Engineer: The target is a bacterial CBS domain-containing protein, or one domain of it: MKLIELLEKKQNTEIYKINMNKTVRDAIEMFNKLRIGSLIVEDNNSKLQGIVTERDVLYKCDSYDGNPKDMKIADIMTPKEELFIATKDERLNYAMRVMTNKRVRHLPIIDEDEDRLLGILSIGDILKEVFEESEAEVKVLREYIKNPYGINI

The starting design is a 63-residue minibinder: SRERFARAVIVFWKLYARVKRRAKELEEGGGEDSEEEIEELEALMELLEDLFEEVVEHFKEQQ

Predicted complex (target, then binder):
């Protein structure tokens, strides 16, 4: 199964995006308004630049000498270069092996031709594909899962 | 808590057993179209094993 096929099957979780030149204030407003914990960071050409989360705000803004809300998102995000990423045409077993070997539980999926994020594959999405019932059970496991990118459901 | 850890162990065992049973059923069926699915289920078993190690590590850190 190709990763693009799995992304199309999962129920739409909207991917909310923010420009890298926006501020922490802008990110906090979106987190609160949309009741979300993570945002995809893009440049002015809609190219993936990174991921910013509530955890980044909490841990990376407290030592800033100015007003933390005026910090740029680019300064606190996990940059693209620190993410393990797969392309849309990769197979599901490849994605699972990356998750295992790199100990990541989320994998950004890109369109390599457009350098654009198509979605984020989670271990929960894989379990739902393989099992009919698993959302509550996946939540039980999530408490114990490492989340190096800080991505929230 | 010890109750949440016990629940996580039960959930892991349930999921792992289902994957293993499904992979065995596909192997016994012998169809060419099932080979990729078997590889996916084997990769999923490895992922679940790694996840369980993380569950145990996290529980030990909370103690």
């Amino acid at each position: 199964m190709k990763l693009i096929e799995l992304l199309e099957k999962k129920q739409n979780t909207e991917i909310y995006k923010i420009n890298m030149n926006k501020t922490v204030r802008d990110a906090i407003e979106m987190f609160n308004k949309l009741r979300i914990g993570s945002l995809i960071v893009e440049d002015n050409n809609s190219k993936l630049q990174g991921i910013v989360t509530e955890r980044d705000v909490l841990y990376k803004c407290d030592s800033y000498d100015g007003n933390p809300k005026d910090m740029k998102i680019a300064d606190i995000m996990t940059p693209k270069e620190e993410l393990f990423i797969a392309t849309k045409d990769e197979r599901l077993n490849y994605a699972m092996r990356v998750m295992t070997n790199k100990r990541v539980r989320h994998l950004p999926i890109i369109d390599e031709d457009e350098d654009r994020l198509l979605g984020i594959l989670s271990i929960g999405d894989i379990l739902k594909e393989v099992f009919e019932e698993s959302e509550a059970e996946v939540k039980v496991l999530r408490e114990y899962i490492k989340n190096p990118y800080g991505i929230n459901i | 808590s010890r109750e949440r850890f016990a629940r996580a162990v039960i959930v892991f065992w349930k999921l792992y057993a289902r994957v293993k049973r499904r992979a065995k059923e596909l192997e016994e069926g012998g169809g060419e179209d099932s080979e990729e699915e078997i590889e996916e289920l084997e990769a999923l078993m490895e992922l679940l094993e790694d996840l369980f190690e993380e569950v145990v590590e996290h529980f030990k850190e909370q103690q």

Where do they meet?

Analyst: The binder's two helices cover a largely helical surface. On the target, Met96, Ile123, Leu127, Phe131, Leu141 and Tyr144 offer nonpolar contact, alongside charged residues such as Arg103, Arg105 and Glu137. Residues numbered above 63 are always the target's. Every structure and outcome here is computed, and none is measured.

Engineer: The starting design is the first template, meaning the best so far. Binder Glu54 pairs with Arg105, touches Ile145 and Lys146, and hydrogen-bonds to the Lys146 backbone. True or false: with E54L, it binds less well.

Analyst: True, predicted binding is weaker, and no reliable placement emerges. Leucine cannot make those polar bonds, which this template may depend on.

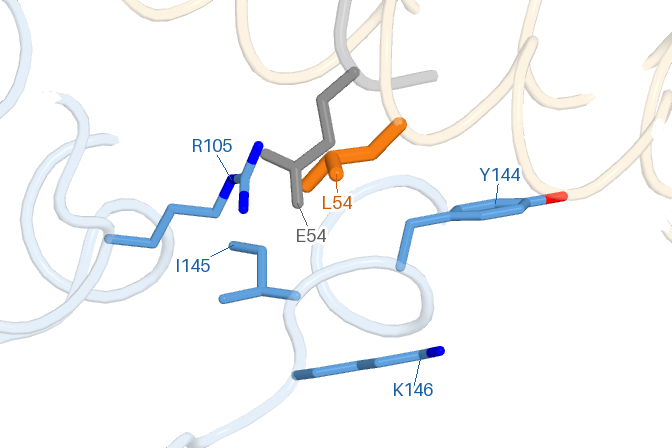
E54L near target Arg105, Ile145 and Lys146, with the old side chain gray, the new one orange and target residues blue. Only one of the repeated predictions is pictured each time, with dashes for its possible hydrogen bonds; the text counts only contacts that most of the models share.

Engineer: Binder Arg18 lies against Phe131 and forms a salt bridge with Glu133. Explain what R18L does.

Analyst: It leaves predicted binding about unchanged. Leu18 keeps the Phe131 contact, so the salt bridge seems dispensable. The template stands.

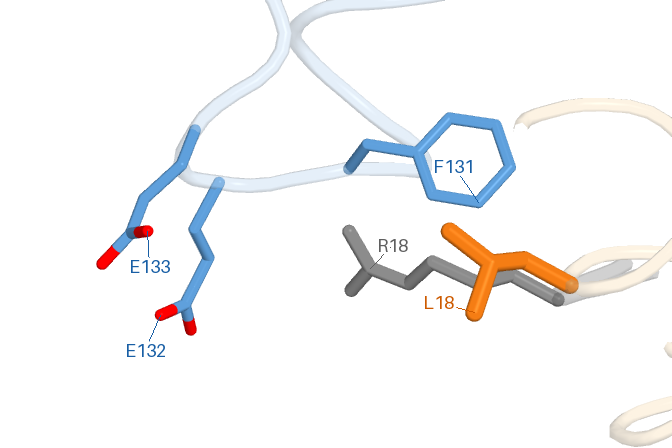
R18L near target Phe131 and Glu133.

Engineer: Binder Val11 touches Glu137, Val140 and Leu141; Leu47 touches Met96, Met99, Thr100 and Ile123; Asp50 meets Thr100 and pairs with Arg103 and Arg105. Is binding impaired by V11K/L47Y/D50N?

Analyst: Yes, severely in the prediction, with no dependable arrangement. Polar groups entering nonpolar contacts could explain it, as could the lost salt bridges; these effects cannot be separated.

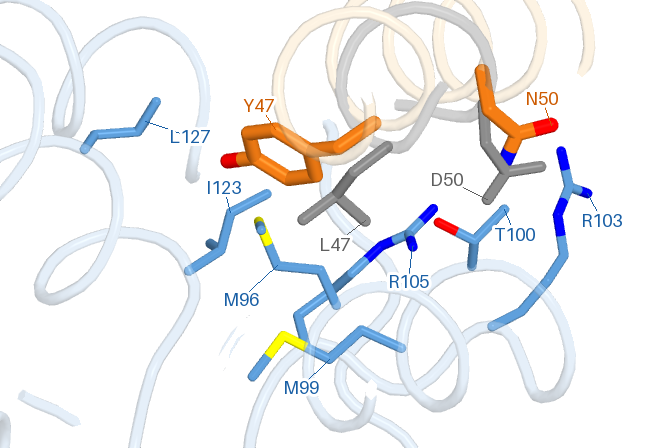
L47Y and D50N laid onto the template's pose, near target Met96, Arg103 and Arg105.

Engineer: Binder Glu40 meets Leu92, Met96 and the target's Met1 backbone, and Leu44 touches Met96 and Val130. Glu46 grazes Thr100, and Leu48 grazes Leu127. Predict the consequence of E40A/L44M/E46K/L48W.

Analyst: Probably much weaker engagement. The modelled complex is too uncertain to read. Tryptophan might crowd the interface, but no substitution can be singled out.

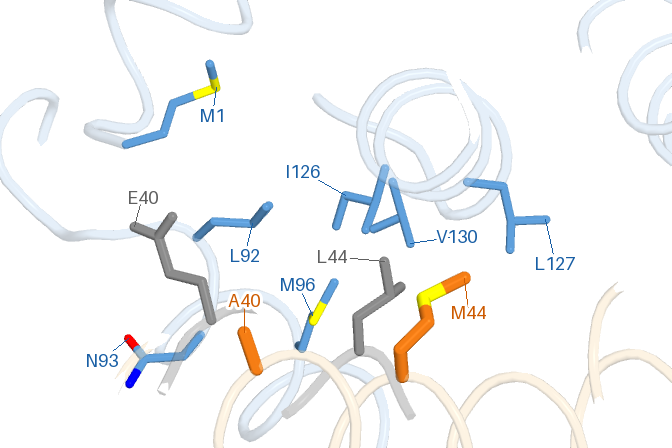
L44M and E40A near target Met1, Leu92, Met96 and Val130.

Engineer: Back to binder Asp50, beside Thr100 and paired with Arg103 and Arg105. Does D50Y make a better or worse binder?

Analyst: A better one, as predicted. Tyr50 lies against Met99, Thr100, Arg103 and Ile123 and hydrogen-bonds to the Arg103 backbone. The ring's broader nonpolar contact apparently outweighs the lost salt bridges. This becomes the template.

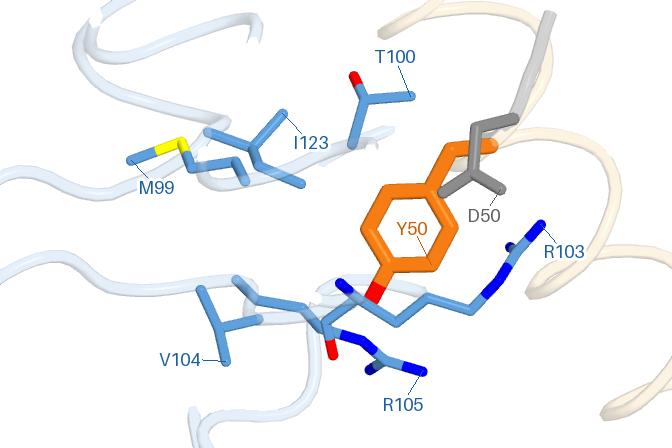
D50Y near target Met99, Thr100, Arg103 and Ile123.

Engineer: Binder His58 rests on Tyr144. Does H58D make this a weaker binder?

Analyst: Not weaker, just about equivalent in the prediction. Asp58 still touches Tyr144 and adds a salt bridge to Arg105, perhaps offset by the cost of shedding water. His58 stays.

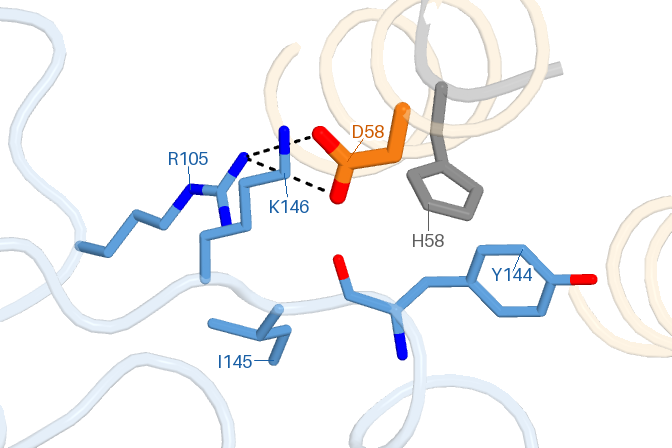
H58D near target Arg105 and Tyr144.

Engineer: Binder Arg4 now only brushes Glu143 and Tyr144, Leu41 has no lasting partner, Glu46 pairs with Arg97, and Glu54 with Arg105. True or false: R4F/L41N/E46L/E54L binds less well than the template.

Analyst: False; it is predicted to bind better and becomes the template. Phe4 settles against Glu143 and Tyr144, Asn41 has no partner, Leu46 skims Arg97 and Thr100, and Leu54 lies along Arg105. Binder Glu42 now pairs with Arg97. The new ring may help, though nothing isolates it. E54L hurt the starting design, but Glu54 had since lost its Ile145 and Lys146 contacts, so it may have mattered less.

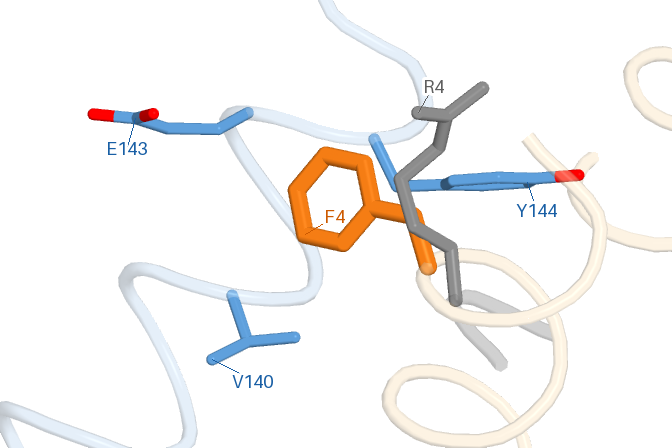
R4F near target Glu143 and Tyr144.

Engineer: Binder Gly29 makes no steady contact, Glu40 touches Asn93, and Val55 touches Tyr144 and Ile145. Explain what G29E/E40D/V55I does.

Analyst: It enhances predicted binding, and all three carry forward. Asp40 hydrogen-bonds to Asn93, Ile55 keeps valine's partners, and Glu29 stays clear of the target. The hydrogen bond, fuller packing or a steadier helix could each contribute.

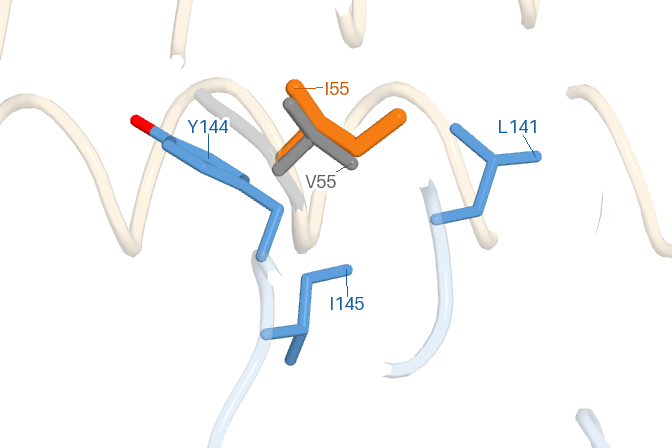
V55I near target Tyr144 and Ile145.

Engineer: Binder Val11 still sits against Glu137, Val140 and Leu141. Is binding impaired by V11R?

Analyst: Yes, in the prediction. Arg11 gains a salt bridge to Glu133 but leaves Glu137, while binder Phe5 and His58 lose interactions with Tyr144. The long side chain may disturb how the binder sits.

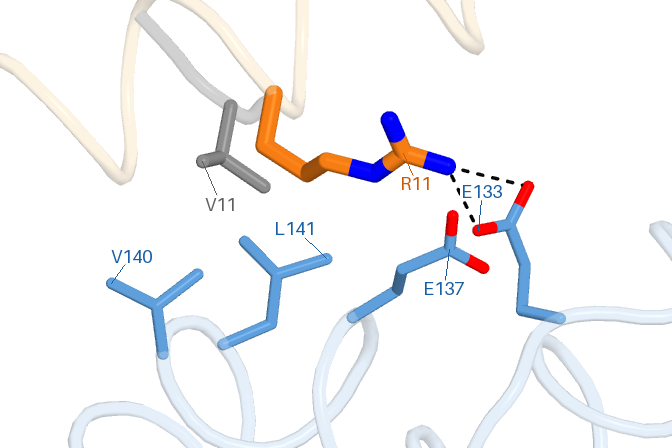
V11R near target Glu133, Glu137, Val140 and Leu141.

Engineer: Binder Val19 touches Phe131. Predict the consequence of V19M.

Analyst: Probably weaker engagement. Met19 touches the same ring, so the contacts do not explain the decline. Val19 stays.

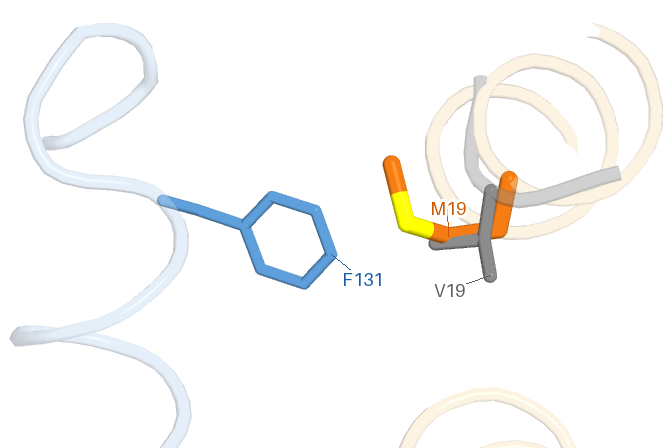
V19M beside target Phe131.

Engineer: Binder Leu47 now nestles among Met96, Met99, Ile123 and Ile126, with a backbone hydrogen bond to Thr100. Leu48 touches Phe131, Ile55 touches Tyr144 and Ile145, and Phe59 grazes Tyr144. Is L47F/L48I/I55L/F59L a better or worse binder?

Analyst: Far worse, as predicted. Phe47 keeps the nonpolar partners but loses the hydrogen bond, Ile48 stays on Phe131, Leu55 trades Ile145 for Leu141, and Leu59 loses touch. All remain hydrophobic, which suggests shape matters, though the culprit is unclear.

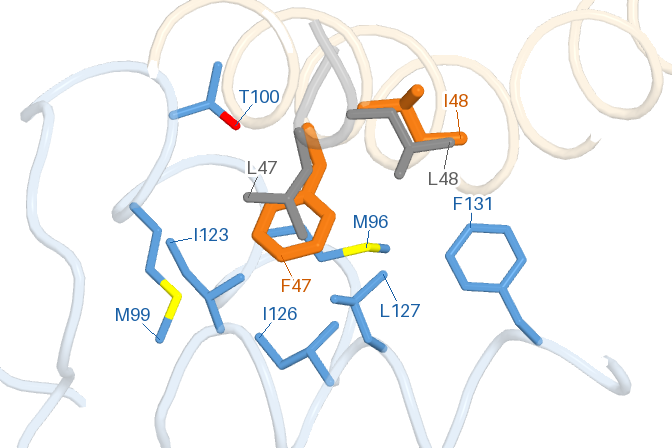
L47F and L48I near target Met96, Ile123, Ile126 and Phe131.

Engineer: Binder Ala43 fits against Asn93, Met96 and Arg97, Leu47 occupies that same nonpolar patch, and Glu53 pairs with Arg103. Does A43H/L47S/E53Y make a weaker binder?

Analyst: Yes, a much weaker one in the prediction, without a trustworthy placement. Histidine may crowd its neighbours, serine may leave a cavity, and tyrosine gives up the charge pairing. Their shares are unknown.

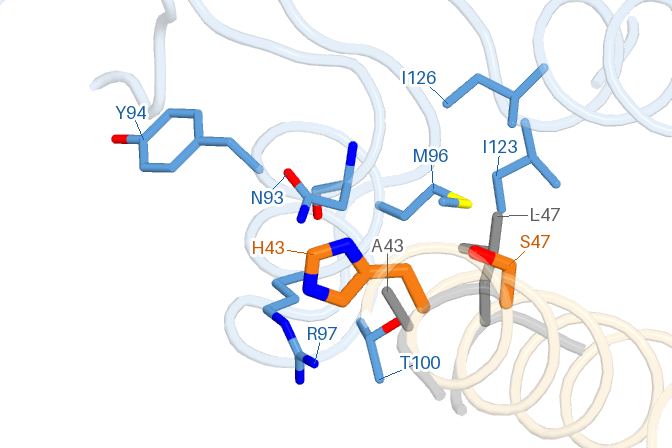
L47S and A43H laid onto the template's pose, near target Asn93, Met96, Arg97 and Ile123.

Engineer: Binder Phe4, Phe5, Ala8 and Ile55 all touch Tyr144; Phe4 also meets Glu143, and Ile55 meets Ile145. True or false: F4L/F5Y/A8V/I55A binds less well.

Analyst: True, predicted binding falls. Leu4 only skims Tyr144, Asn147 and Pro148, and Tyr5 disengages. Val8 and Ala55 still reach Tyr144, the latter adding a backbone hydrogen bond but losing Ile145. Together they seem to loosen the enclosure around Tyr144.

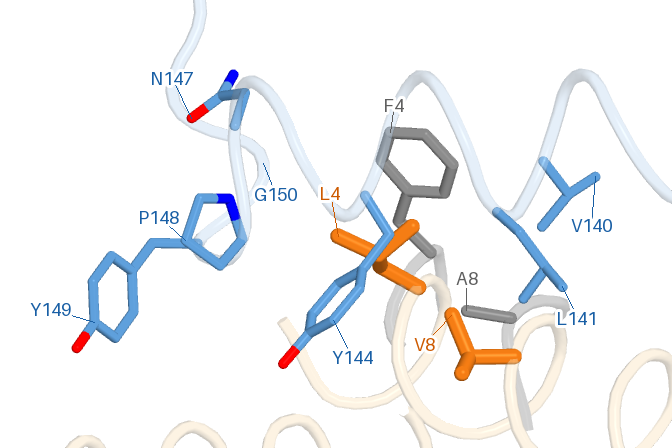
F4L and A8V near target Tyr144, Asn147 and Pro148.

Engineer: Binder Leu51 lightly brushes Ile123, Leu127, Leu141, Ile145 and Ile153. Explain what L51V does.

Analyst: It leaves predicted binding much the same. Val51 rests on Ile145, and binder Leu54 gains that partner too. Leucine's loose contacts apparently cost little to exchange. The template stands.

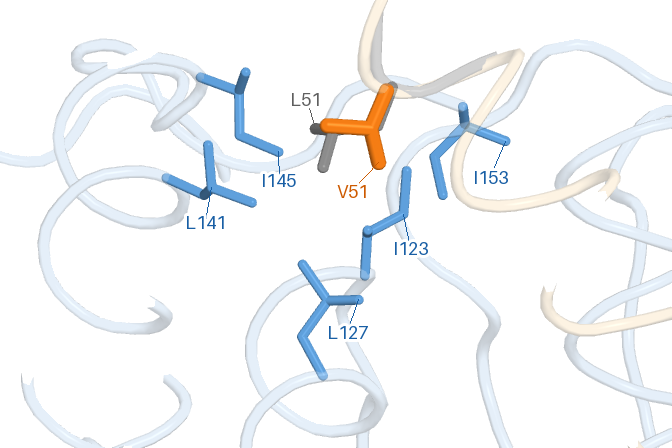
L51V near target Ile123, Leu141 and Ile145.

Engineer: Binder Ala43 still faces Asn93, Met96 and Arg97. Is binding impaired by A43L alone?

Analyst: Yes, heavily in the prediction. Leu43 has the same partners, but the binder loses its Glu36 to Arg91 and Glu42 to Arg97 salt bridges, and Leu47's hydrogen bond. Extra bulk probably displaces the helix, which would also fit the histidine variant.

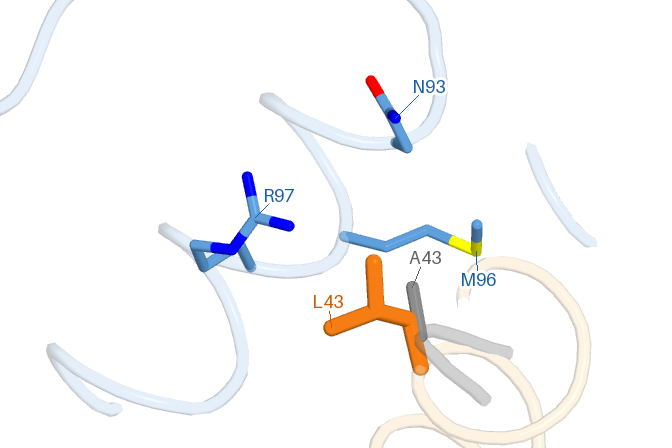
A43L near target Asn93, Met96 and Arg97.

Engineer: Binder Leu44 touches Met96, Val130 and Phe131. Predict the consequence of L44N.

Analyst: Probably far weaker engagement. Asn44 keeps Met96 and Phe131 but loses Val130, and the first helix's contacts rearrange. A polar amide likely suits these greasy surroundings poorly.

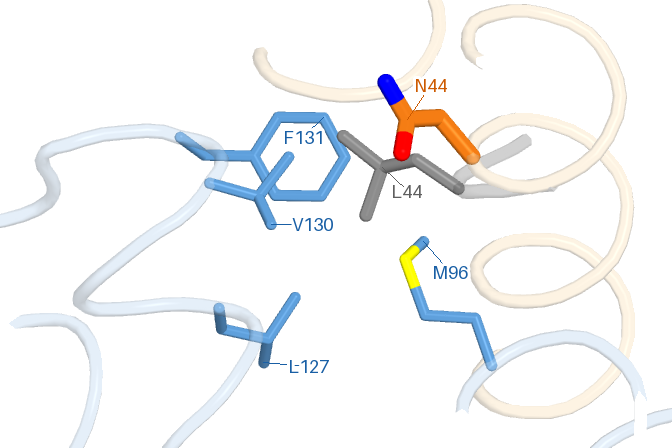
L44N near target Met96, Val130 and Phe131.

Engineer: Consider binder Val11 again, against Glu137, Val140 and Leu141. Does V11Y make a better or worse binder?

Analyst: A worse one, as predicted. Tyr11 keeps those partners and hydrogen-bonds to Glu133, yet binder Phe5 and His58 again lose interactions with Tyr144. As with arginine, and possibly lysine, a larger side chain seems to disturb the wider fit.

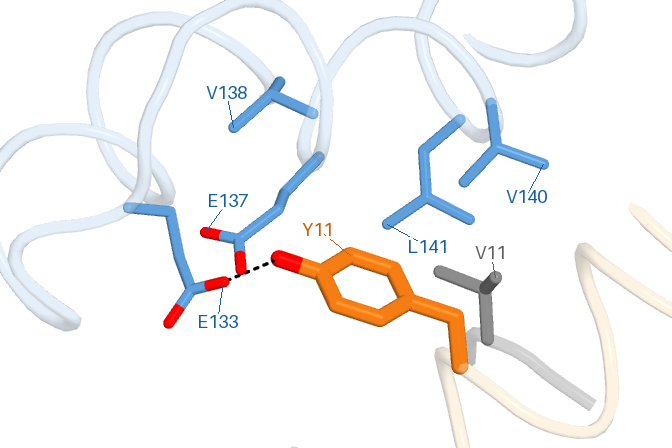
V11Y near target Glu133, Glu137, Val140 and Leu141.

Engineer: Which design is best overall?

Analyst: The one carrying R4F/G29E/E40D/L41N/E46L/D50Y/E54L/V55I. It is predicted to bind far better than the start, with a confidently modelled interface.

Its sequence is: SREFFARAVIVFWKLYARVKRRAKELEEEGGEDSEEEIEDNEALMLLLEYLFELIVEHFKEQQ

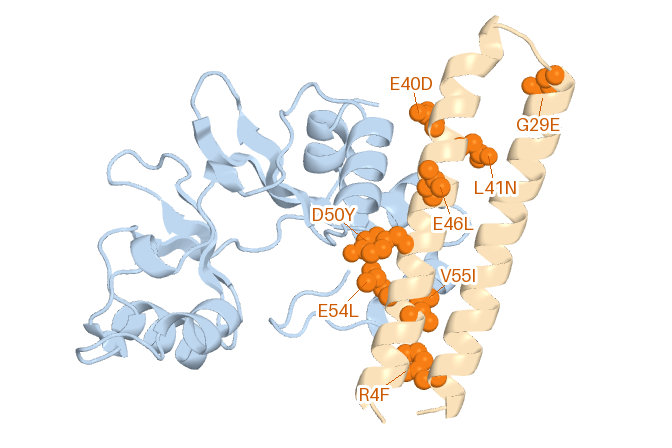
The final complex, with the target pale blue, the binder pale orange and side chains that differ from the start as orange spheres.

Engineer: What does this target want from a binder?

Analyst: The predictions favor closely fitted nonpolar contact. On the binder's second helix, that means a small Ala43 against Asn93 and Arg97, a hydrophobic Leu44 against Met96 and Val130, and Tyr50 reaching Met99 and the Arg103 backbone. On the first, it means compact valines at 11, facing Val140 and Leu141, and at 19, facing Phe131.

They also favor Leu47 in the patch around Ile123, and Phe4, Phe5, Ala8 and Ile55 around Tyr144, although those positions change only in combinations. Positions 18, 51 and 58 tolerate the alternatives tried, while leucine's effect at 54 appears to depend on the rest of the design.

The changes to avoid are added bulk at 11 or 43, methionine at 19 and a polar residue at 44. In these predictions, an extra salt bridge or hydrogen bond does not make up for a disturbed fit.